Q: The target is the bacterial ribonuclease VapC: MIAEAFLDTNILLYACSAAPDDAEKKARATDLILTTRFALSSQVLQEFIANALRKPALGISESGIDATLELATHAPVKPVDLELIIRAVALRRRFQISHWDATIVAAAQALGCETLYSEDLSHGQDFEGLRVINPFL
The starting binder is a nanobody, numbered sequentially along its chain: EVQLVESGGGLVQPGGSLRLSCAASGGTLSSLPGGWFRQAPGKEREFVAAIDEGLGLYAYADSVKGRFTISADNSKNTAYLQMNSLKPEDTAVYYCAKNFPSRQPDWGQGTLVTVSS

A: All structures and effects described here are unverified predictions from a structural model, not measurements.

Q: Assume F100S is introduced in CDR3. Is binding predicted to drop?

A: Yes, steeply. The binder's Phe100 only grazes the target's Arg37, yet with serine the model cannot place the binder reliably. The ring may support the loop, since its slim contact doesn't explain the loss. The starting design remains the reference, the best so far.

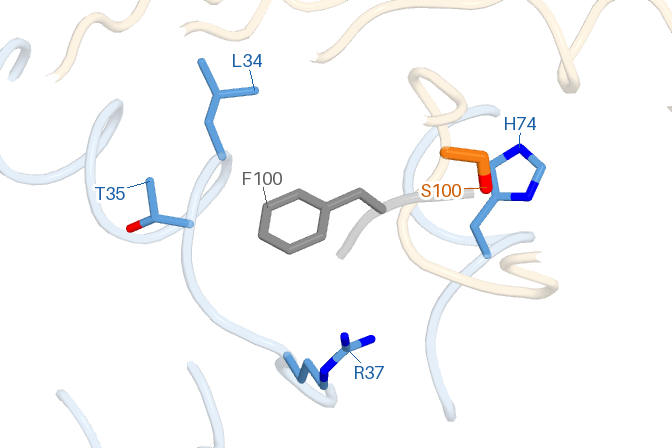
F100S overlaid on the earlier pose near Leu34, Thr35, Arg37 and His74, with old side chains gray, new ones orange and target residues blue. Each close-up shows one of several predicted models, with close polar atoms joined by dashes; only those that persist from model to model count as bonds in the text.

Q: Is predicted binding preserved in the CDR3 variant R103E?

A: Preserved and improved. Arg103 lies against the target's Met1 and forms a backbone hydrogen bond with its Arg37. Glutamate only brushes Met1, but the binder's Pro101 gains contact with the target's Leu34 and Thr35. Removing a positive charge near Arg37 may help. This becomes the reference.

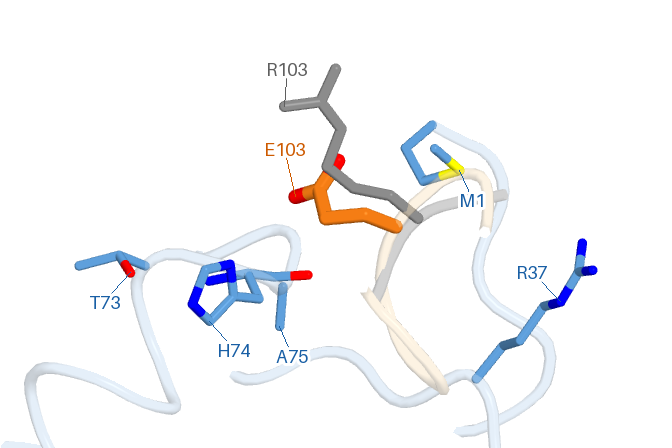
R103E with the target's Met1, Arg37 and His74.

Q: Should S31L+F100Q, in CDR1 and CDR3, be avoided?

A: Yes, predicted binding drops. Leu31 loses serine's faint contact with the target's Glu70 and His74, and Gln100 trades the ring's packing against Thr35 for a slight touch on Arg37. The binder shifts, pulling its Ala50 and Pro101 off the target's Leu34. Neither mutation can be blamed alone, and both are discarded.

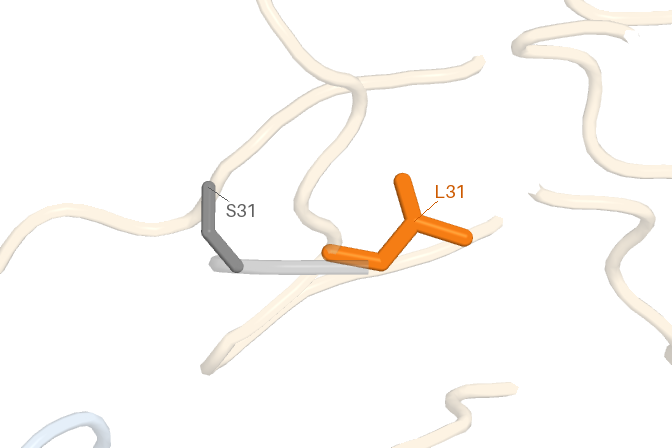
S31L, with the old binder overlaid on the new pose and no target residue close enough to draw.

Q: Would Y58T, in CDR2, likely compromise the binder's hold?

A: Unlikely; the hold is predicted to tighten. Tyrosine and threonine alike only skim the target's Thr30 and Leu34, while the binder's Glu103 gains contact with the target's Ile2. Any benefit is probably indirect, perhaps because threonine suits a beta strand. Y58T joins the reference.

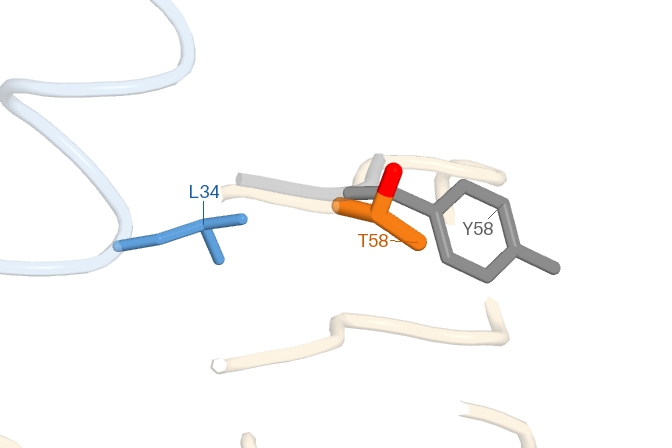
Y58T beside the target's Leu34.

Q: Up, down or flat: how does A50Y+F100W+P101G affect predicted binding?

A: Far down, with no dependable docking, so the reference stands. The binder's Ala50 nestles against the target's Leu34, Phe100 skims Leu34 and Thr35, and Pro101 lies along Leu34 to Arg37. Larger rings may crowd this patch, and glycine gives up proline's surface and rigidity, but the effects cannot be separated.

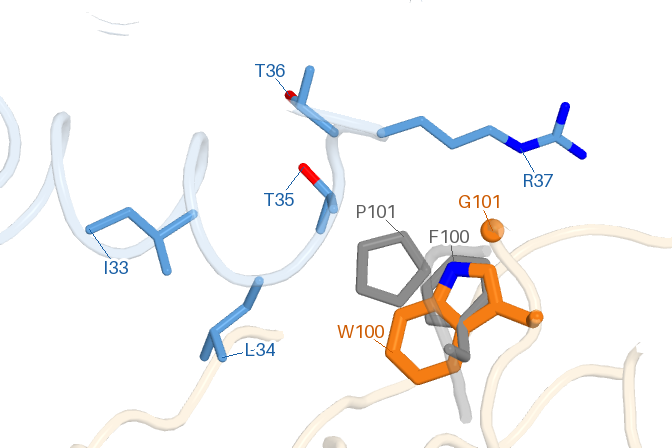
P101G and F100W overlaid on the earlier pose, beside target residues Ile33 to Arg37.

Q: Assume P101N+S102G is introduced in CDR3. Is binding predicted to drop?

A: Yes. Asn101 hydrogen-bonds to the backbone of the target's Leu34 but lacks proline's broad packing, and Gly102 loses serine's light touch on Arg37. The binder's Ser31 gains contact with the target's Glu70, apparently without compensating. The pair is set aside.

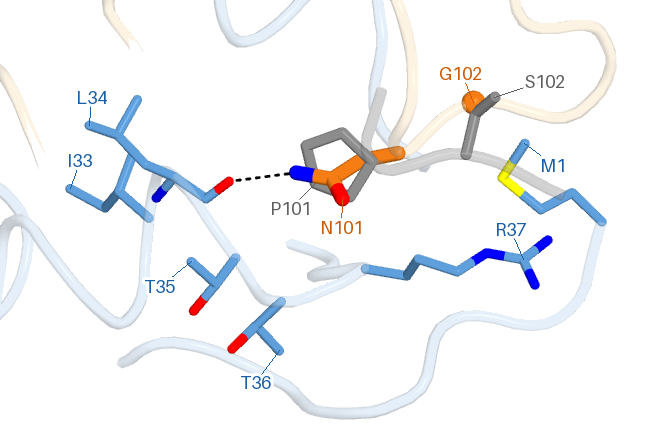
P101N and S102G near the target's Met1, Leu34 and Arg37.

Q: Is predicted binding preserved with S102G alone?

A: No, it's reduced, and the reference stays. Gly102 only grazes the target's Ile2 and Arg37. The binder's Asn99 gains a hydrogen bond to the Leu34 backbone and Phe100 meets His74, but Pro101 leaves Leu34 and Thr35, and Glu103 leaves Ile2. In this setting, glycine's flexibility may let CDR3 settle less favorably.

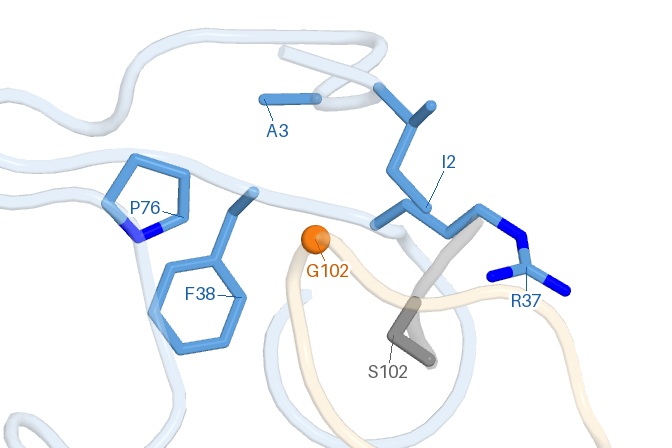
S102G near the target's Ile2, Arg37 and Phe38, with the old binder overlaid on the new pose.

Q: Should A59Q, in CDR2, be avoided?

A: Yes, binding is predicted to fall. Ala59 fits against the target's Asp31 and Leu34, whereas glutamine hydrogen-bonds to Asp31 instead. Although the binder's Leu57 gains contact with Leu34, the polar bond may not repay the lost nonpolar fit. Alanine stays.

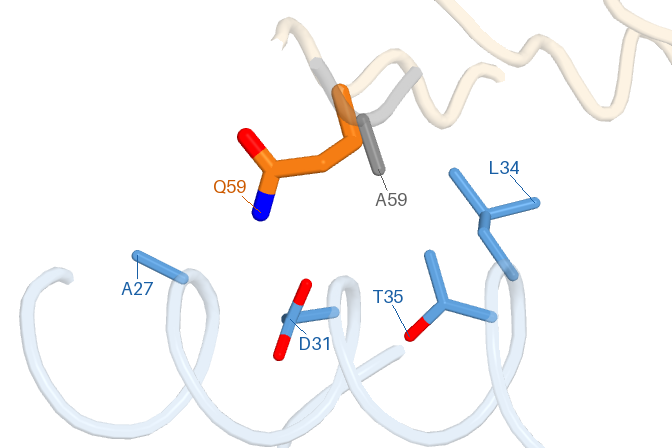
A59Q with the target's Asp31, Leu34 and Thr35.

Q: Would D52F, also in CDR2, likely compromise the hold?

A: Unlikely; the model expects a firmer hold. Asp52 hardly reaches the target's Leu34 and Leu71, while phenylalanine rests against Ala67 and Leu71. The binder's Leu55 also gains contact with the target's Cys16 and Gly64. An aromatic ring plausibly suits this hydrophobic helical surface better than a charge does. This is the new reference.

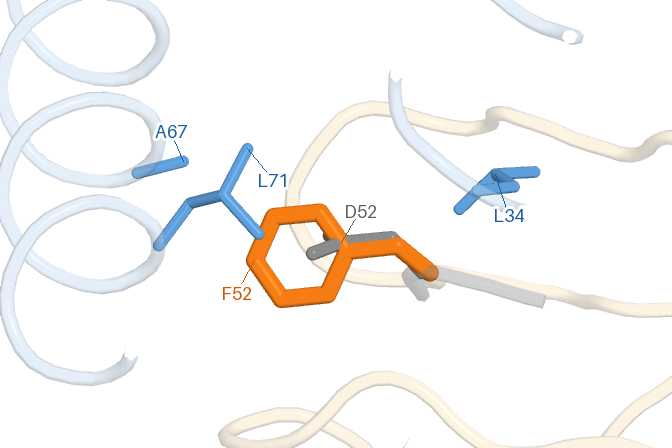
D52F with the target's Leu34, Ala67 and Leu71.

Q: Up, down or flat: how does S31L alone affect predicted binding?

A: About flat. Serine's faint contact with the target's Glu70 and His74 disappears, and leucine finds no lasting partner. The binder's Pro33 exchanges the target's Leu71 for His74. The reference is unchanged.

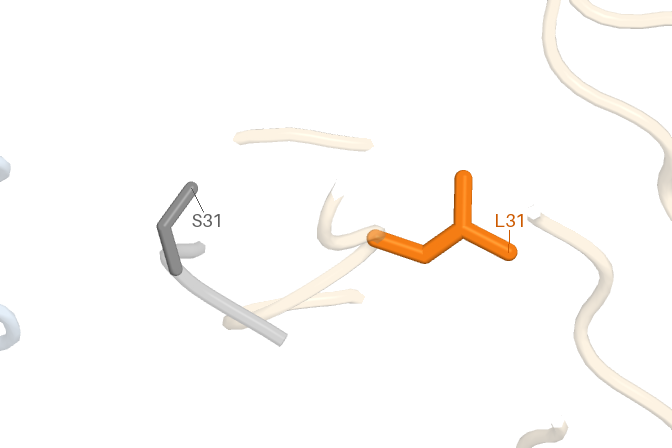
S31L, with the old binder overlaid on the new pose and no target residue within drawing range.

Q: Assume A59S+F100H+E103K is introduced. Is binding predicted to drop?

A: Yes, so none is kept. Ser59 replaces alanine's packing with a hydrogen bond to the target's Asp31, and His100 merely brushes Arg37. In the reference, Glu103 forms a salt bridge with Arg37 and a hydrogen bond to the Ile2 backbone; lysine loses both. The binder's Phe52 and Pro101 also lose packing, despite new hydrogen bonds elsewhere. Charge reversal is a plausible cause, but is not isolated here.

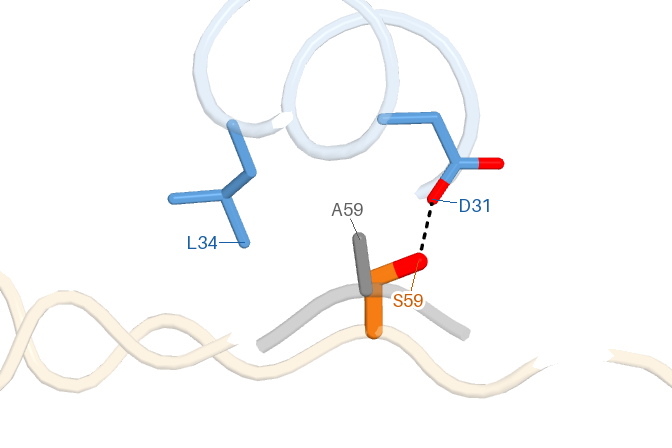
A59S beside the target's Asp31 and Leu34.

Q: Is predicted binding preserved in the L32T+L57T+P101G variant?

A: No, it's greatly reduced, and no trustworthy arrangement emerges. In the reference, CDR1's Leu32 meets the target's His74, CDR2's Leu57 covers Thr30 and Leu34, and CDR3's Pro101 lines Leu34 to Arg37. Stripping nonpolar surface from every loop at once is probably too much. The reference stands.

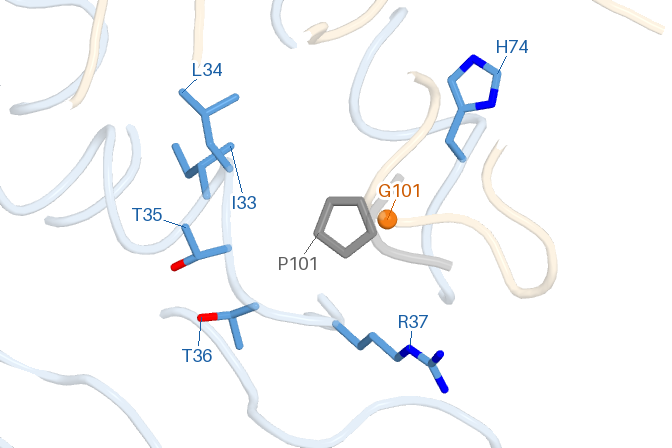
P101G with target residues Ile33 to Arg37 and His74.

Q: Should S31L+L32F+F100S be avoided?

A: No, it boosts predicted binding and becomes the reference. The binder shifts, and its Pro101 leaves the target's Leu34, Thr35 and Thr36. Leu31, where serine made only faint contact, now forms a backbone hydrogen bond with the target's His74. Phe32 takes over leucine's place against that histidine, and Ser100 hydrogen-bonds to its backbone instead of skimming Leu34 and Thr35.

Alone, S31L is neutral and F100S is very harmful in the starting design, so their value seems to depend on context. Phe32 may make up for the ring removed from position 100, though no variant isolates it.

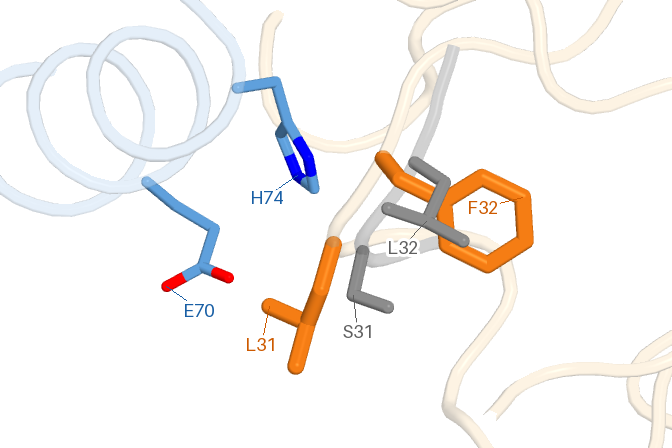
L32F and S31L with the target's Glu70 and His74.

Q: Would E53A+S102G, in CDR2 and CDR3, likely compromise the hold?

A: Unlikely; it is predicted to strengthen, and both are carried forward. Position 53 has no persistent target contact with either residue. Ser102 now hydrogen-bonds to the backbone of the target's His74 and leans on Pro76, while glycine makes a backbone-to-backbone bond with His74. The shifted pose may suit glycine where the earlier one does not, but E53A could also account for the gain.

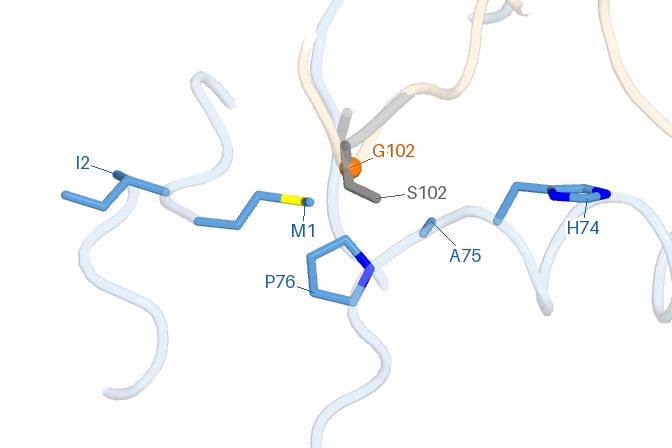
S102G near the target's His74, Ala75 and Pro76.

Q: Up, down or flat: how does L29V, in CDR1, affect predicted binding?

A: Down, so leucine stays. Neither residue consistently touches the target, and the contacts don't explain the result. Leucine may help hold the loop's shape.

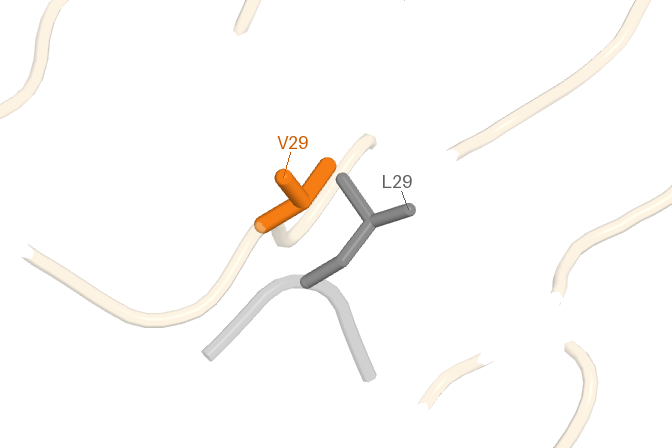
L29V, with the old binder overlaid on the new pose and no target residue near enough to show.

Q: Assume N99M is introduced in CDR3. Is binding predicted to drop?

A: Yes, sharply, and it is discarded. Asn99 hydrogen-bonds to the backbone of the target's Leu34, which methionine only grazes. The binder's Pro33 also loses contact with the target's His74. Leu34 lies near a helix end, where a free backbone carbonyl would welcome asparagine's amide; methionine's side chain has no such donor.

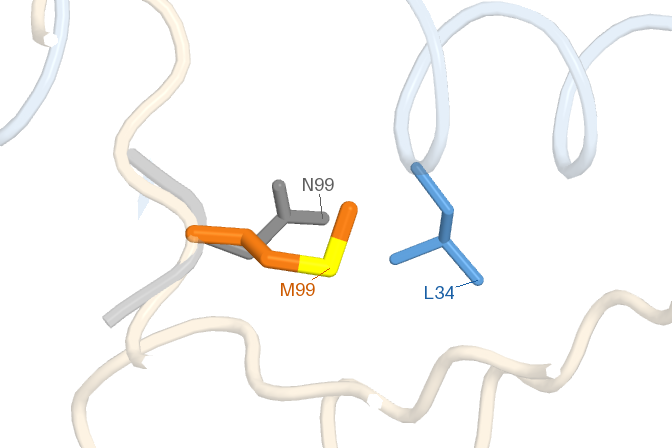
N99M beside the target's Leu34.

Q: Which design comes out best?

A: The one carrying S31L+L32F+D52F+E53A+Y58T+F100S+S102G+R103E. It is predicted to bind far better than the start, with a confidently modelled interface.

Its sequence is: EVQLVESGGGLVQPGGSLRLSCAASGGTLSLFPGGWFRQAPGKEREFVAAIFAGLGLTAYADSVKGRFTISADNSKNTAYLQMNSLKPEDTAVYYCAKNSPGEQPDWGQGTLVTVSS

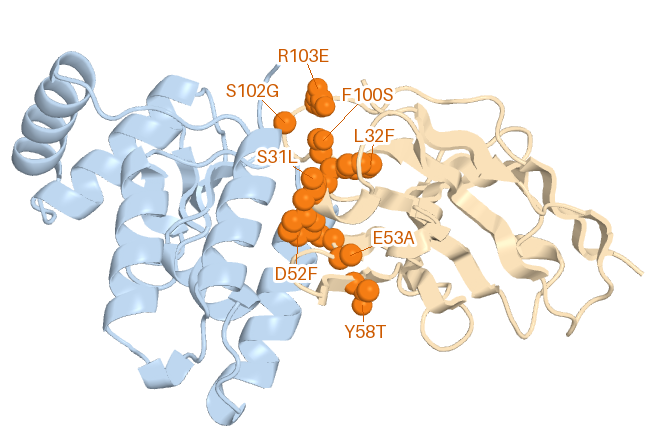
The final complex, with the target pale blue, the binder pale orange and side chains that differ from the start as orange spheres.

Q: What does this target want from a binder?

A: The predictions favor nonpolar coverage of its helices. The binder's Ala50, Leu57 and Ala59 surround the target's Leu34, with framework Phe47 against Thr35. Phe52 and Leu55 cover the patch formed by the target's Cys16, Gly64, Ala67 and Leu71.

The target's His74 is the other hub. The binder's Phe32, Pro33 and Pro101 sit against it, while Leu31 and Gly102 bond to it through their backbones. The predictions also favor asparagine at binder position 99, reaching the Leu34 backbone, and glutamate over a positive residue at 103, near the target's N-terminus. Away from the main contacts, they favor Leu29 and Thr58.

They disfavor losing Asn99's hydrogen bond, making position 59 polar, or leaving a charge at 52. Every variant replacing Pro101 fares worse, though always alongside other mutations. Small residues at 100 and 102 are favored only in combination with other mutations, in the shifted pose centered on His74.